# Designing an antibody Fv against the RNA-binding protein KhpA

The binder covers a stretch of KhpA, an RNA-binding protein from Actinomycetota, where helices, strands and loops meet. The surface is rich in arginine, with a few acidic and nonpolar side chains among the positive charges.

Target sequence: MSDLAPRAHAVLAHLCTSIVDHPDEVSIETVVDGDKAVRFDVSVHNEDMGRVIGRRGRVASAIRTVVNAAGSTEGVSCKVEFID

Starting Fv: VH: QVQLTESGPGLVAPSQSLSITCTVSGFSLTSYSVHWVRQPPGKGLEWLVVIDSDGGTDYNSALKSRLSISKDNSKSQVFLKMNSLQTDDTAMYYCARGYTMSYWGQGTTLTVSS VL: DIELTQSPATLSVTPGDSVSLSCRASQSVDDELHWYQQKSHESPRLLIKYASLRESGIPSRFSGSGSGTDFTLSINSVETEDFGMYFCQQDDSLPYTFGGGTKLEIK

In silico complex, binder last:
């Protein structure tokens, strides 16, 4: 897998595994989405989806913000998708 | 395979109450939110209400006095109740799963007419 | 309520043309803007989420851009199966709202 933003990836992995009940089921795929742009596709146990999304998507929004900030320190635009 | 299926009475008289059911399969209601959205004939979409995985709800404030949503997790059913029906409540009613509404039912038509 | 204004109301095109559909929000919705397709007698189908993320199974000829108040759905080389209604939707603020739609029709 291509890993243009290793810090952002590590932050995302840490946040997701800290939030969920089934951390061993957390899977993150990095997809190159342009020059200096990546998308992280996150899969979690189906019982954990509500935890990573949160009420009205607020947890997911916070995760996207923090991960994109980490990506900025690496010069990479980072988007996060939580895969259903 | 994720599926949502709406069922309801079809035709209802004005001032009556509506009860429609969204029956889901392929996922648990304890893990995903479900929305209700309606579409009057030939018109756009109107979001009504959501019930989250933990049972929390948010209503469209314009309709909140007439709407309630509940669910039975063990039966995989979400229930929408609407009171004081009027003819302009005539619409297709959809349920949809997920905070980005990525899966939709086929919809059920409600006609409010004398 | 956040009003989403879609323009144009109707686009008449020939298959193979490339088009852009506009959605403007009455206040910033950041990236919380999603695009749906609805063909005649069908349920809405999610195309693009968070302004630019294509949903799984959606052809690459669909793309989204924008943030804040101005958003665009682009279709590169329209196919006959693409004709129908297109709606934008925001979930930044309650109540969630949809735009009035753009009809994409054959010229």
């Amino acid at each position: 897998m291509s890993d243009l933003a290793p810090r952002a990836h590590a932050v995302l992995a840490h946040l997701c595994t800290s939030i969920v009940d089934h951390p061993d089921e957390v899977s993150i795929e990095t997809v190159v989405d342009g020059d200096k742009a990546v998308r992280f596709d996150v899969s979690v146990h189906n019982e954990d989806m509500g935890r990573v999304i949160g009420r009205r998507g607020r947890v997911a929004s916070a995760i996207r913000t923090v991960v994109n900030a980490a990506g900025s320190t690496e010069g990479v635009s980072c988007k996060v998708e939580f895969i259903d | 395979q994720v599926q949502l299926t709406e069922s309801g009475p079809g035709l209802v008289a004005p001032s009556q109450s509506l009860s429609i059911t969204c029956t889901v399969s392929g996922f648990s209601l304890t893990s995903y939110s479900v929305h209700w959205v309606r579409q009057p004939p030939g018109k756009g979409l109107e979001w009504l209400v959501v019930i989250d995985s933990d049972g929390g709800t948010d209503y469209n404030s314009a309709l909140k006095s007439r709407l309630s949503i509940s669910k039975d997790n063990s039966k995989s059913q979400v229930f929408l109740k609407m009171n004081s029906l009027q003819t302009d409540d005539t619409a297709m009613y959809y349920c949809a799963r997920g905070y980005t509404m990525s899966y939709w039912g086929q919809g059920t038509t409600l006609t409010v007419s004398s | 309520d956040i009003e989403l204004t879609q323009s144009p109301a109707t686009l008449s095109v020939t298959p193979g043309d490339s088009v852009s559909l506009s959605c403007r929000a009455s206040q910033s919705v950041d990236d919380e803007l999603h695009w749906y397709q609805q063909k005649s007698h069908e349920s809405p189908r999610l195309l693009i989420k968070y302004a630019s993320l294509r949903e799984s199974g959606i052809p690459s000829r669909f793309s989204g851009s924008g943030s804040g108040t101005d958003f665009t759905l682009s279709i590169n080389s329209v196919e006959t199966e693409d004709f129908g209604m297109y709606f934008c939707q925001q979930d930044d603020s309650l109540p969630y709202t949809f735009g009035g739609g753009t009809k994409l029709e054959i010229k």

HC and LC mark the binder's heavy and light chains, each numbered sequentially; residues without either label belong to KhpA. All structures and binding effects here come from computation rather than measurement. Each mutant is compared with the working design, the best so far, which begins as the starting Fv.

## HC Ser53Asn/Asp58Trp

The predicted effect of HC Ser53Asn/Asp58Trp is strongly negative. In CDR-H2, HC Ser53 only grazes Gly50, while HC Asp58 forms a salt bridge with Arg55 and rests against Arg56. The mutant has no reliable pose. Replacing a carboxylate with a bulky neutral ring beside these arginines is a plausible cause, though either substitution could contribute.

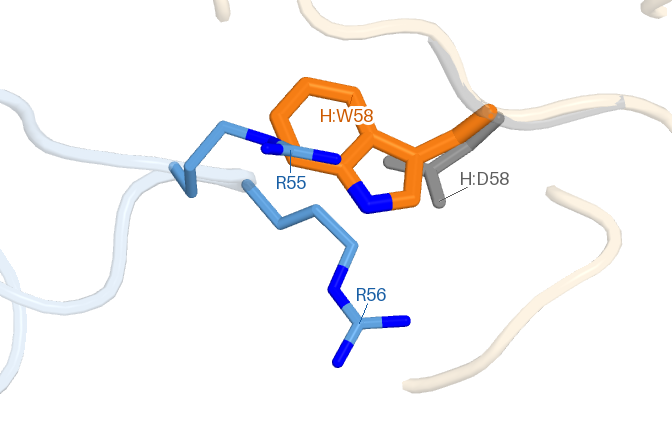
HC Asp58Trp laid onto the earlier pose near Arg55 and Arg56, with the old side chain gray, the new one orange and target residues blue. In every panel, a dashed line is a polar contact in that particular model; some don't hold up in repeat predictions, and the text doesn't count them.

## LC Asp31Tyr/Ser52Gly

LC Asp31Tyr/Ser52Gly has a strongly negative predicted effect. LC Asp31, in CDR-L1, pairs with the charge of Arg64, and LC Ser52, in CDR-L2, hydrogen-bonds to Lys79. No dependable placement emerges for the mutant, perhaps because tyrosine lacks the charge and glycine the hydroxyl.

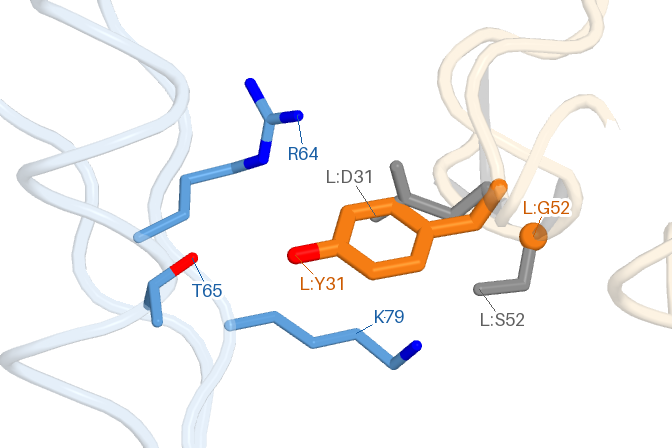
LC Asp31Tyr/Ser52Gly laid onto the earlier pose near target Arg64, Thr65 and Lys79.

## HC Ser31Tyr

For HC Ser31Tyr, the predicted effect is about neutral. This CDR-H1 position trades a hydrogen bond to the Asn46 backbone for packing against Asn46 and Glu47. The two seem to be worth about the same, and the working design keeps serine.

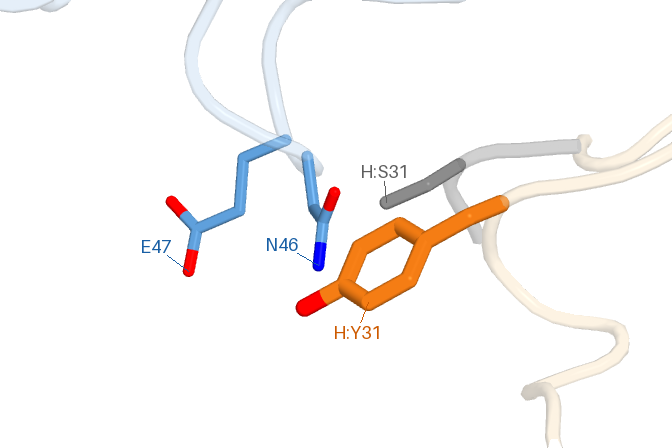
HC Ser31Tyr beside target Asn46 and Glu47.

## HC Ser31Thr/Tyr32Phe

With HC Ser31Thr/Tyr32Phe, the predicted effect is positive, and both substitutions enter the working design. HC Thr31 gives up the hydrogen bond and only brushes Asn46 and Met49. HC Phe32 keeps tyrosine's contact with Met49 and also meets Asp84, while LC Ser52 gains a backbone hydrogen bond with Lys79. A less polar CDR-H1 may suit the greasy methionine, but the credit cannot be divided.

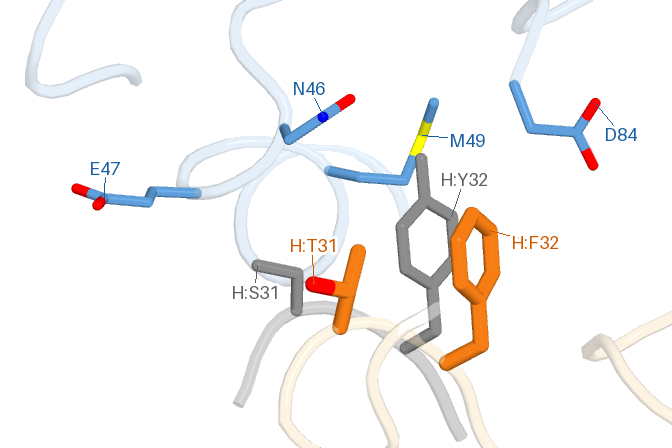
HC Ser31Thr/Tyr32Phe with target Asn46, Glu47, Met49 and Asp84.

## HC Asp58Glu

HC Asp58Glu is strongly negative in its predicted effect. The aspartate now makes only faint contact with Arg56, yet lengthening it by a methylene leaves the complex without a reliable pose. That contact does not explain the loss. Since charge is conserved, side-chain geometry probably matters here.

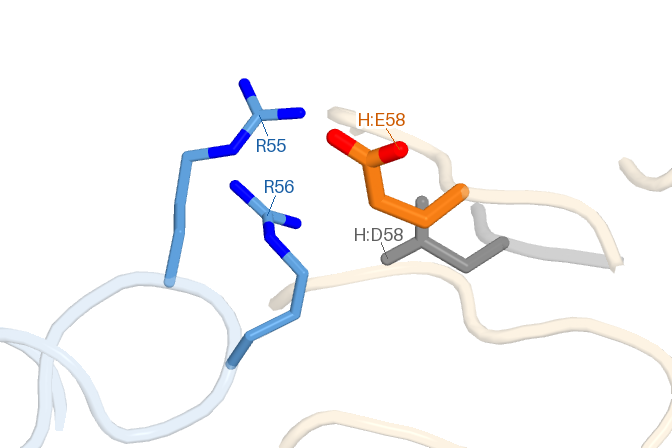
HC Asp58Glu near target Arg55 and Arg56.

## HC Tyr99Gly/LC Leu53Val

The prediction for HC Tyr99Gly/LC Leu53Val is strongly negative. HC Tyr99, in CDR-H3, sits against Ile53, and LC Leu53, in CDR-L2, lies along Arg39 and Lys79 on the strands. The mutant cannot be placed with certainty. Shrinking both side chains probably removes packing at separate sites, and glycine may also loosen its loop.

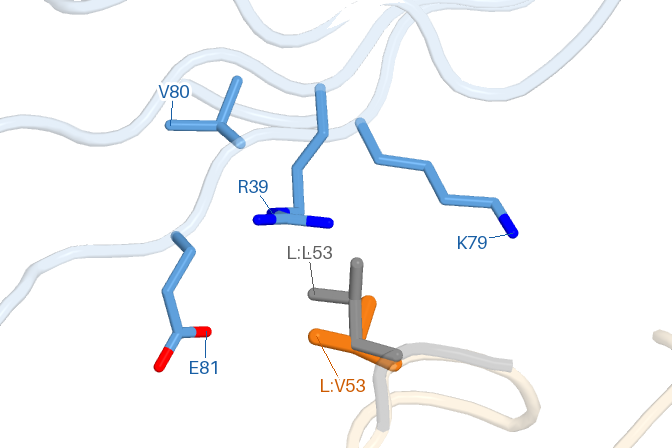
LC Leu53Val with target Arg39, Lys79, Val80 and Glu81.

## HC Asp54Asn

HC Asp54Asn produces a large negative predicted effect. Neither side chain holds a lasting contact from this CDR-H2 position, and LC Leu53 even gains contact with Glu81, so the contacts offer no explanation. The carboxylate may attract the basic surface from a distance or help shape the loop.

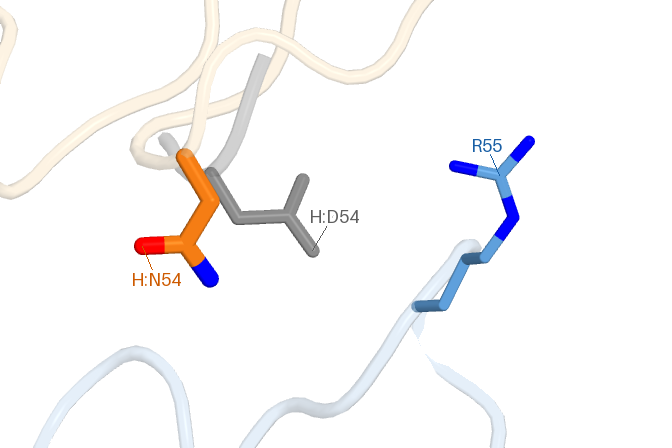
HC Asp54Asn near target Arg55.

## HC Asp52Glu

The predicted effect of HC Asp52Glu is positive, so the working design takes it up. In CDR-H2, the aspartate forms a salt bridge with Arg55. Glutamate instead lies alongside Arg55 and hydrogen-bonds to the Arg56 backbone. Its extra length apparently reaches the target loop's main chain while keeping a negative charge near the arginines.

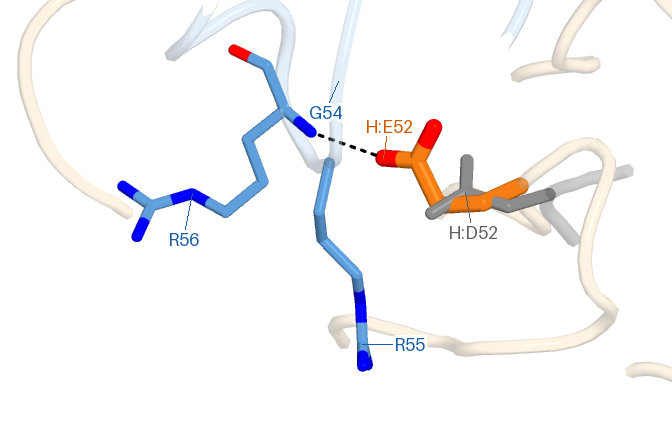
HC Asp52Glu with target Gly54, Arg55 and Arg56.

## LC Glu32Tyr/Leu53Met

For LC Glu32Tyr/Leu53Met, the predicted effect is negative. LC Glu32, in CDR-L1, has a hydrogen bond to Ser61 and a salt bridge with Arg64; tyrosine merely leans on Arg58 and Ser61. LC Met53 keeps leucine's contact with Lys79 but exchanges Arg39 for Glu81. The lost polar bonds are the likelier cost, though neither substitution is tested alone.

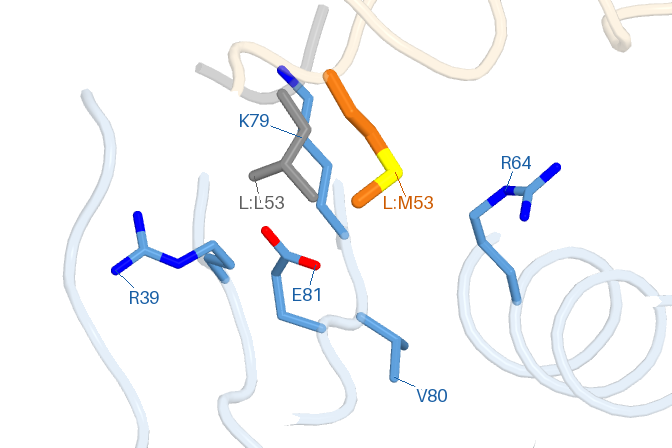
LC Leu53Met with target Arg39, Arg64, Lys79, Val80 and Glu81.

## HC Tyr99Gln/Tyr103Asn

HC Tyr99Gln/Tyr103Asn has a positive predicted effect, and the pair is carried forward. HC Tyr99 by now touches Ile53, Gly57 and Phe82 and hydrogen-bonds to Arg64. Glutamine instead nestles against Arg56 and Gly57, hydrogen-bonding to their backbone, and HC Asp58 gains a salt bridge with Arg56. HC position 103, also in CDR-H3, has no stable contact before or after. The amide's fit to the target loop is an appealing explanation, but an indirect contribution from HC Asn103 remains possible.

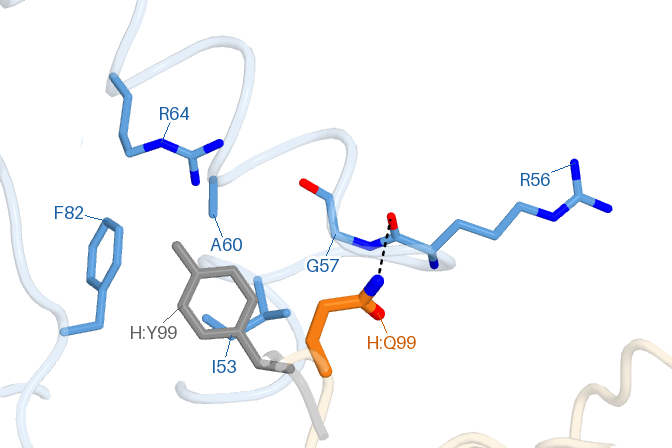
HC Tyr99Gln with target Ile53, Arg56, Gly57, Ala60, Arg64 and Phe82.

## HC Gln99Asn/Asn103Tyr

HC Gln99Asn/Asn103Tyr comes out negative in the prediction. HC Asn99 keeps the bond to the Gly57 backbone and touches Ile53, but loses Arg56. HC Tyr103 skims Asp84, and LC Tyr50 gains a hydrogen bond to Arg64. The shorter amide may not span the loop, although the restored tyrosine could share the blame.

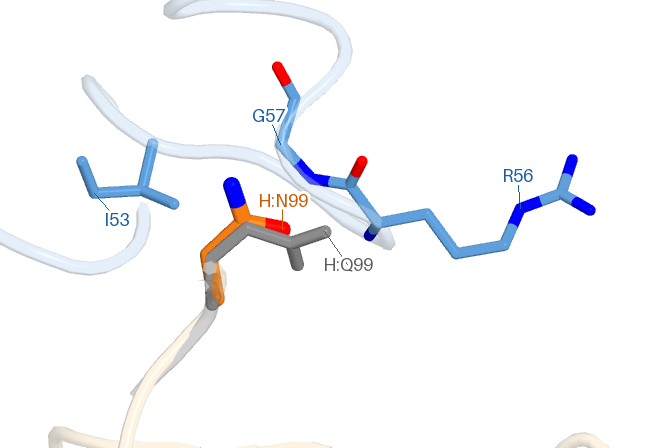
HC Gln99Asn with target Ile53, Arg56 and Gly57.

## HC Gln99Tyr/LC Tyr50Lys

The predicted effect of HC Gln99Tyr/LC Tyr50Lys is strongly negative. The substitutions remove the glutamine that grips Arg56 and Gly57 and the CDR-L2 ring that rests on Arg64, and no trustworthy pose remains. Earlier designs accommodate HC Tyr99, so suspicion falls more on the lysine, which would bring positive charge close to Arg64.

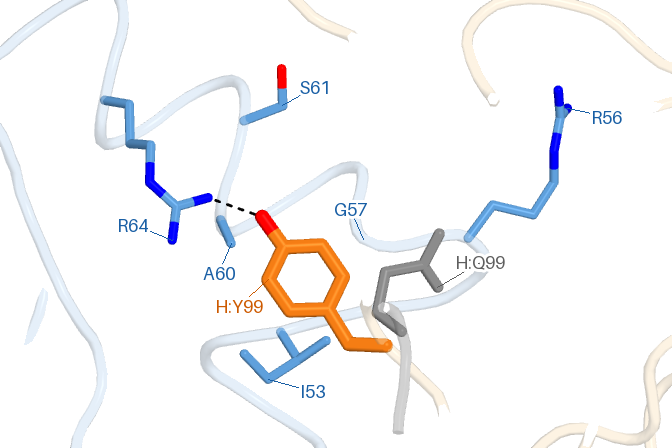
HC Gln99Tyr with target Ile53, Arg56, Gly57, Ala60, Ser61 and Arg64.

## HC Thr31Ser/LC Asp91Gln

With HC Thr31Ser/LC Asp91Gln, the predicted effect is negative. In the working design, HC Thr31 now both bonds to the Asn46 backbone and touches Met49; serine retains only the bond. In CDR-L3, LC Asp91 lightly contacts Arg56 and Arg58, whereas glutamine holds no steady contact. The missing methyl group, the missing charge or both could be responsible.

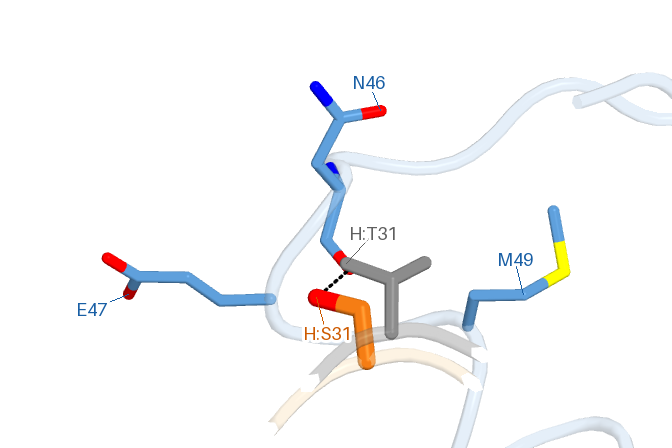
HC Thr31Ser with target Asn46, Glu47 and Met49.

## LC Tyr50Trp

LC Tyr50Trp has a negative predicted effect. Both rings lie against Arg64, and LC Leu53 gains contact with Glu81, so the contacts leave the decline unexplained. The larger indole may simply fit less comfortably.

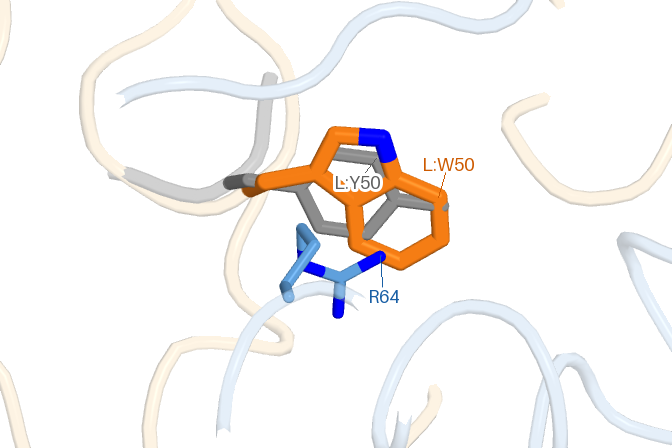
LC Tyr50Trp beside target Arg64.

## HC Glu52Ser/LC Ser52Thr

For HC Glu52Ser/LC Ser52Thr, the prediction is negative. HC Ser52 hardly reaches Arg55 and lacks glutamate's bond to the Arg56 backbone. LC position 52 only grazes Lys79 with either side chain, so the loss of reach and charge in the HC is the likelier cause.

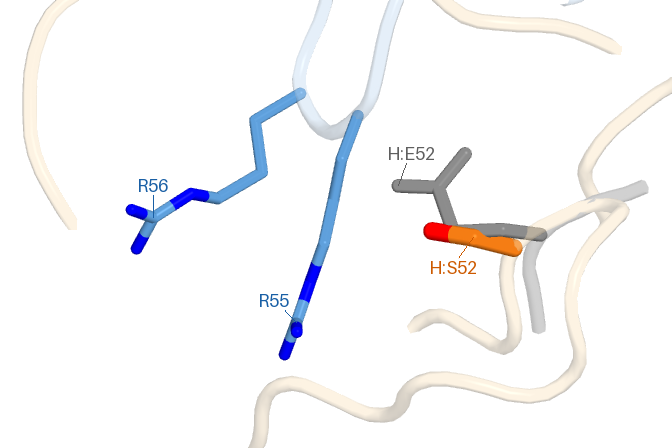
HC Glu52Ser with target Arg55 and Arg56.

## HC Glu52Asn/Gly56Asp

The predicted effect of HC Glu52Asn/Gly56Asp is strongly negative. HC Asn52 loses the Arg56 backbone bond and keeps only slight contact with Arg55. HC Asp56 lies against Arg55 and forms a salt bridge, where glycine scarcely touched it, while HC Phe32 loses Met49. The new ion pair does not compensate, possibly because replacing glycine also strains CDR-H2.

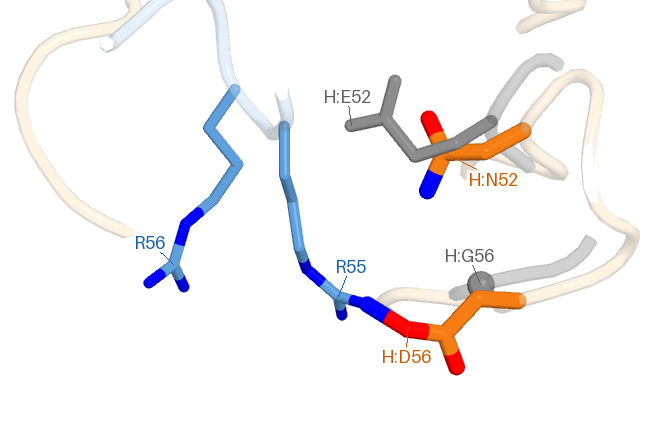
HC Glu52Asn/Gly56Asp with target Arg55 and Arg56.

## The final design

The best design carries HC Ser31Thr/Tyr32Phe/Asp52Glu/Tyr99Gln/Tyr103Asn and an unchanged LC. It is predicted to be far better than the start, with a confidently modelled interface.

Final Fv: VH: QVQLTESGPGLVAPSQSLSITCTVSGFSLTTFSVHWVRQPPGKGLEWLVVIESDGGTDYNSALKSRLSISKDNSKSQVFLKMNSLQTDDTAMYYCARGQTMSNWGQGTTLTVSS VL: DIELTQSPATLSVTPGDSVSLSCRASQSVDDELHWYQQKSHESPRLLIKYASLRESGIPSRFSGSGSGTDFTLSINSVETEDFGMYFCQQDDSLPYTFGGGTKLEIK

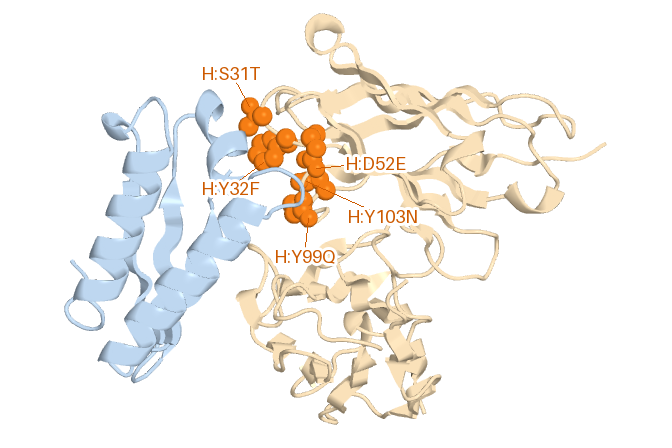
The final complex, with the target pale blue, the binder pale orange and side chains that differ from the start as orange spheres.

## What KhpA wants from a binder

The predictions favor acidic side chains facing the arginines, each of a suitable length. At the Arg55–Gly57 loop, that means HC Glu52 to reach the backbone and the shorter HC Asp58 to pair with Arg55 and Arg56. HC Asp54 is worth keeping despite its lack of direct contact. The loop's backbone also suits the long amide of HC Gln99, favored together with HC Asn103.

Around Arg64, the favored arrangement is LC Asp31 and LC Glu32 for charge and LC Tyr50 for packing. Met49 takes the nonpolar surfaces of HC Thr31 and HC Phe32, and LC Leu53 covers Arg39 and Lys79. The target's acids meet HC Arg97 at Asp84 and framework LC Lys49 at Glu81, though neither pairing is tested, nor is the possible repulsion between LC Glu55 and Glu81.

The predictions argue against neutralizing the acids that face the arginines, lengthening HC Asp58, and enlarging LC Tyr50. Paired substitutions also cast doubt on positive charge near Arg64, on shortening HC Gln99 and on replacing HC Gly56.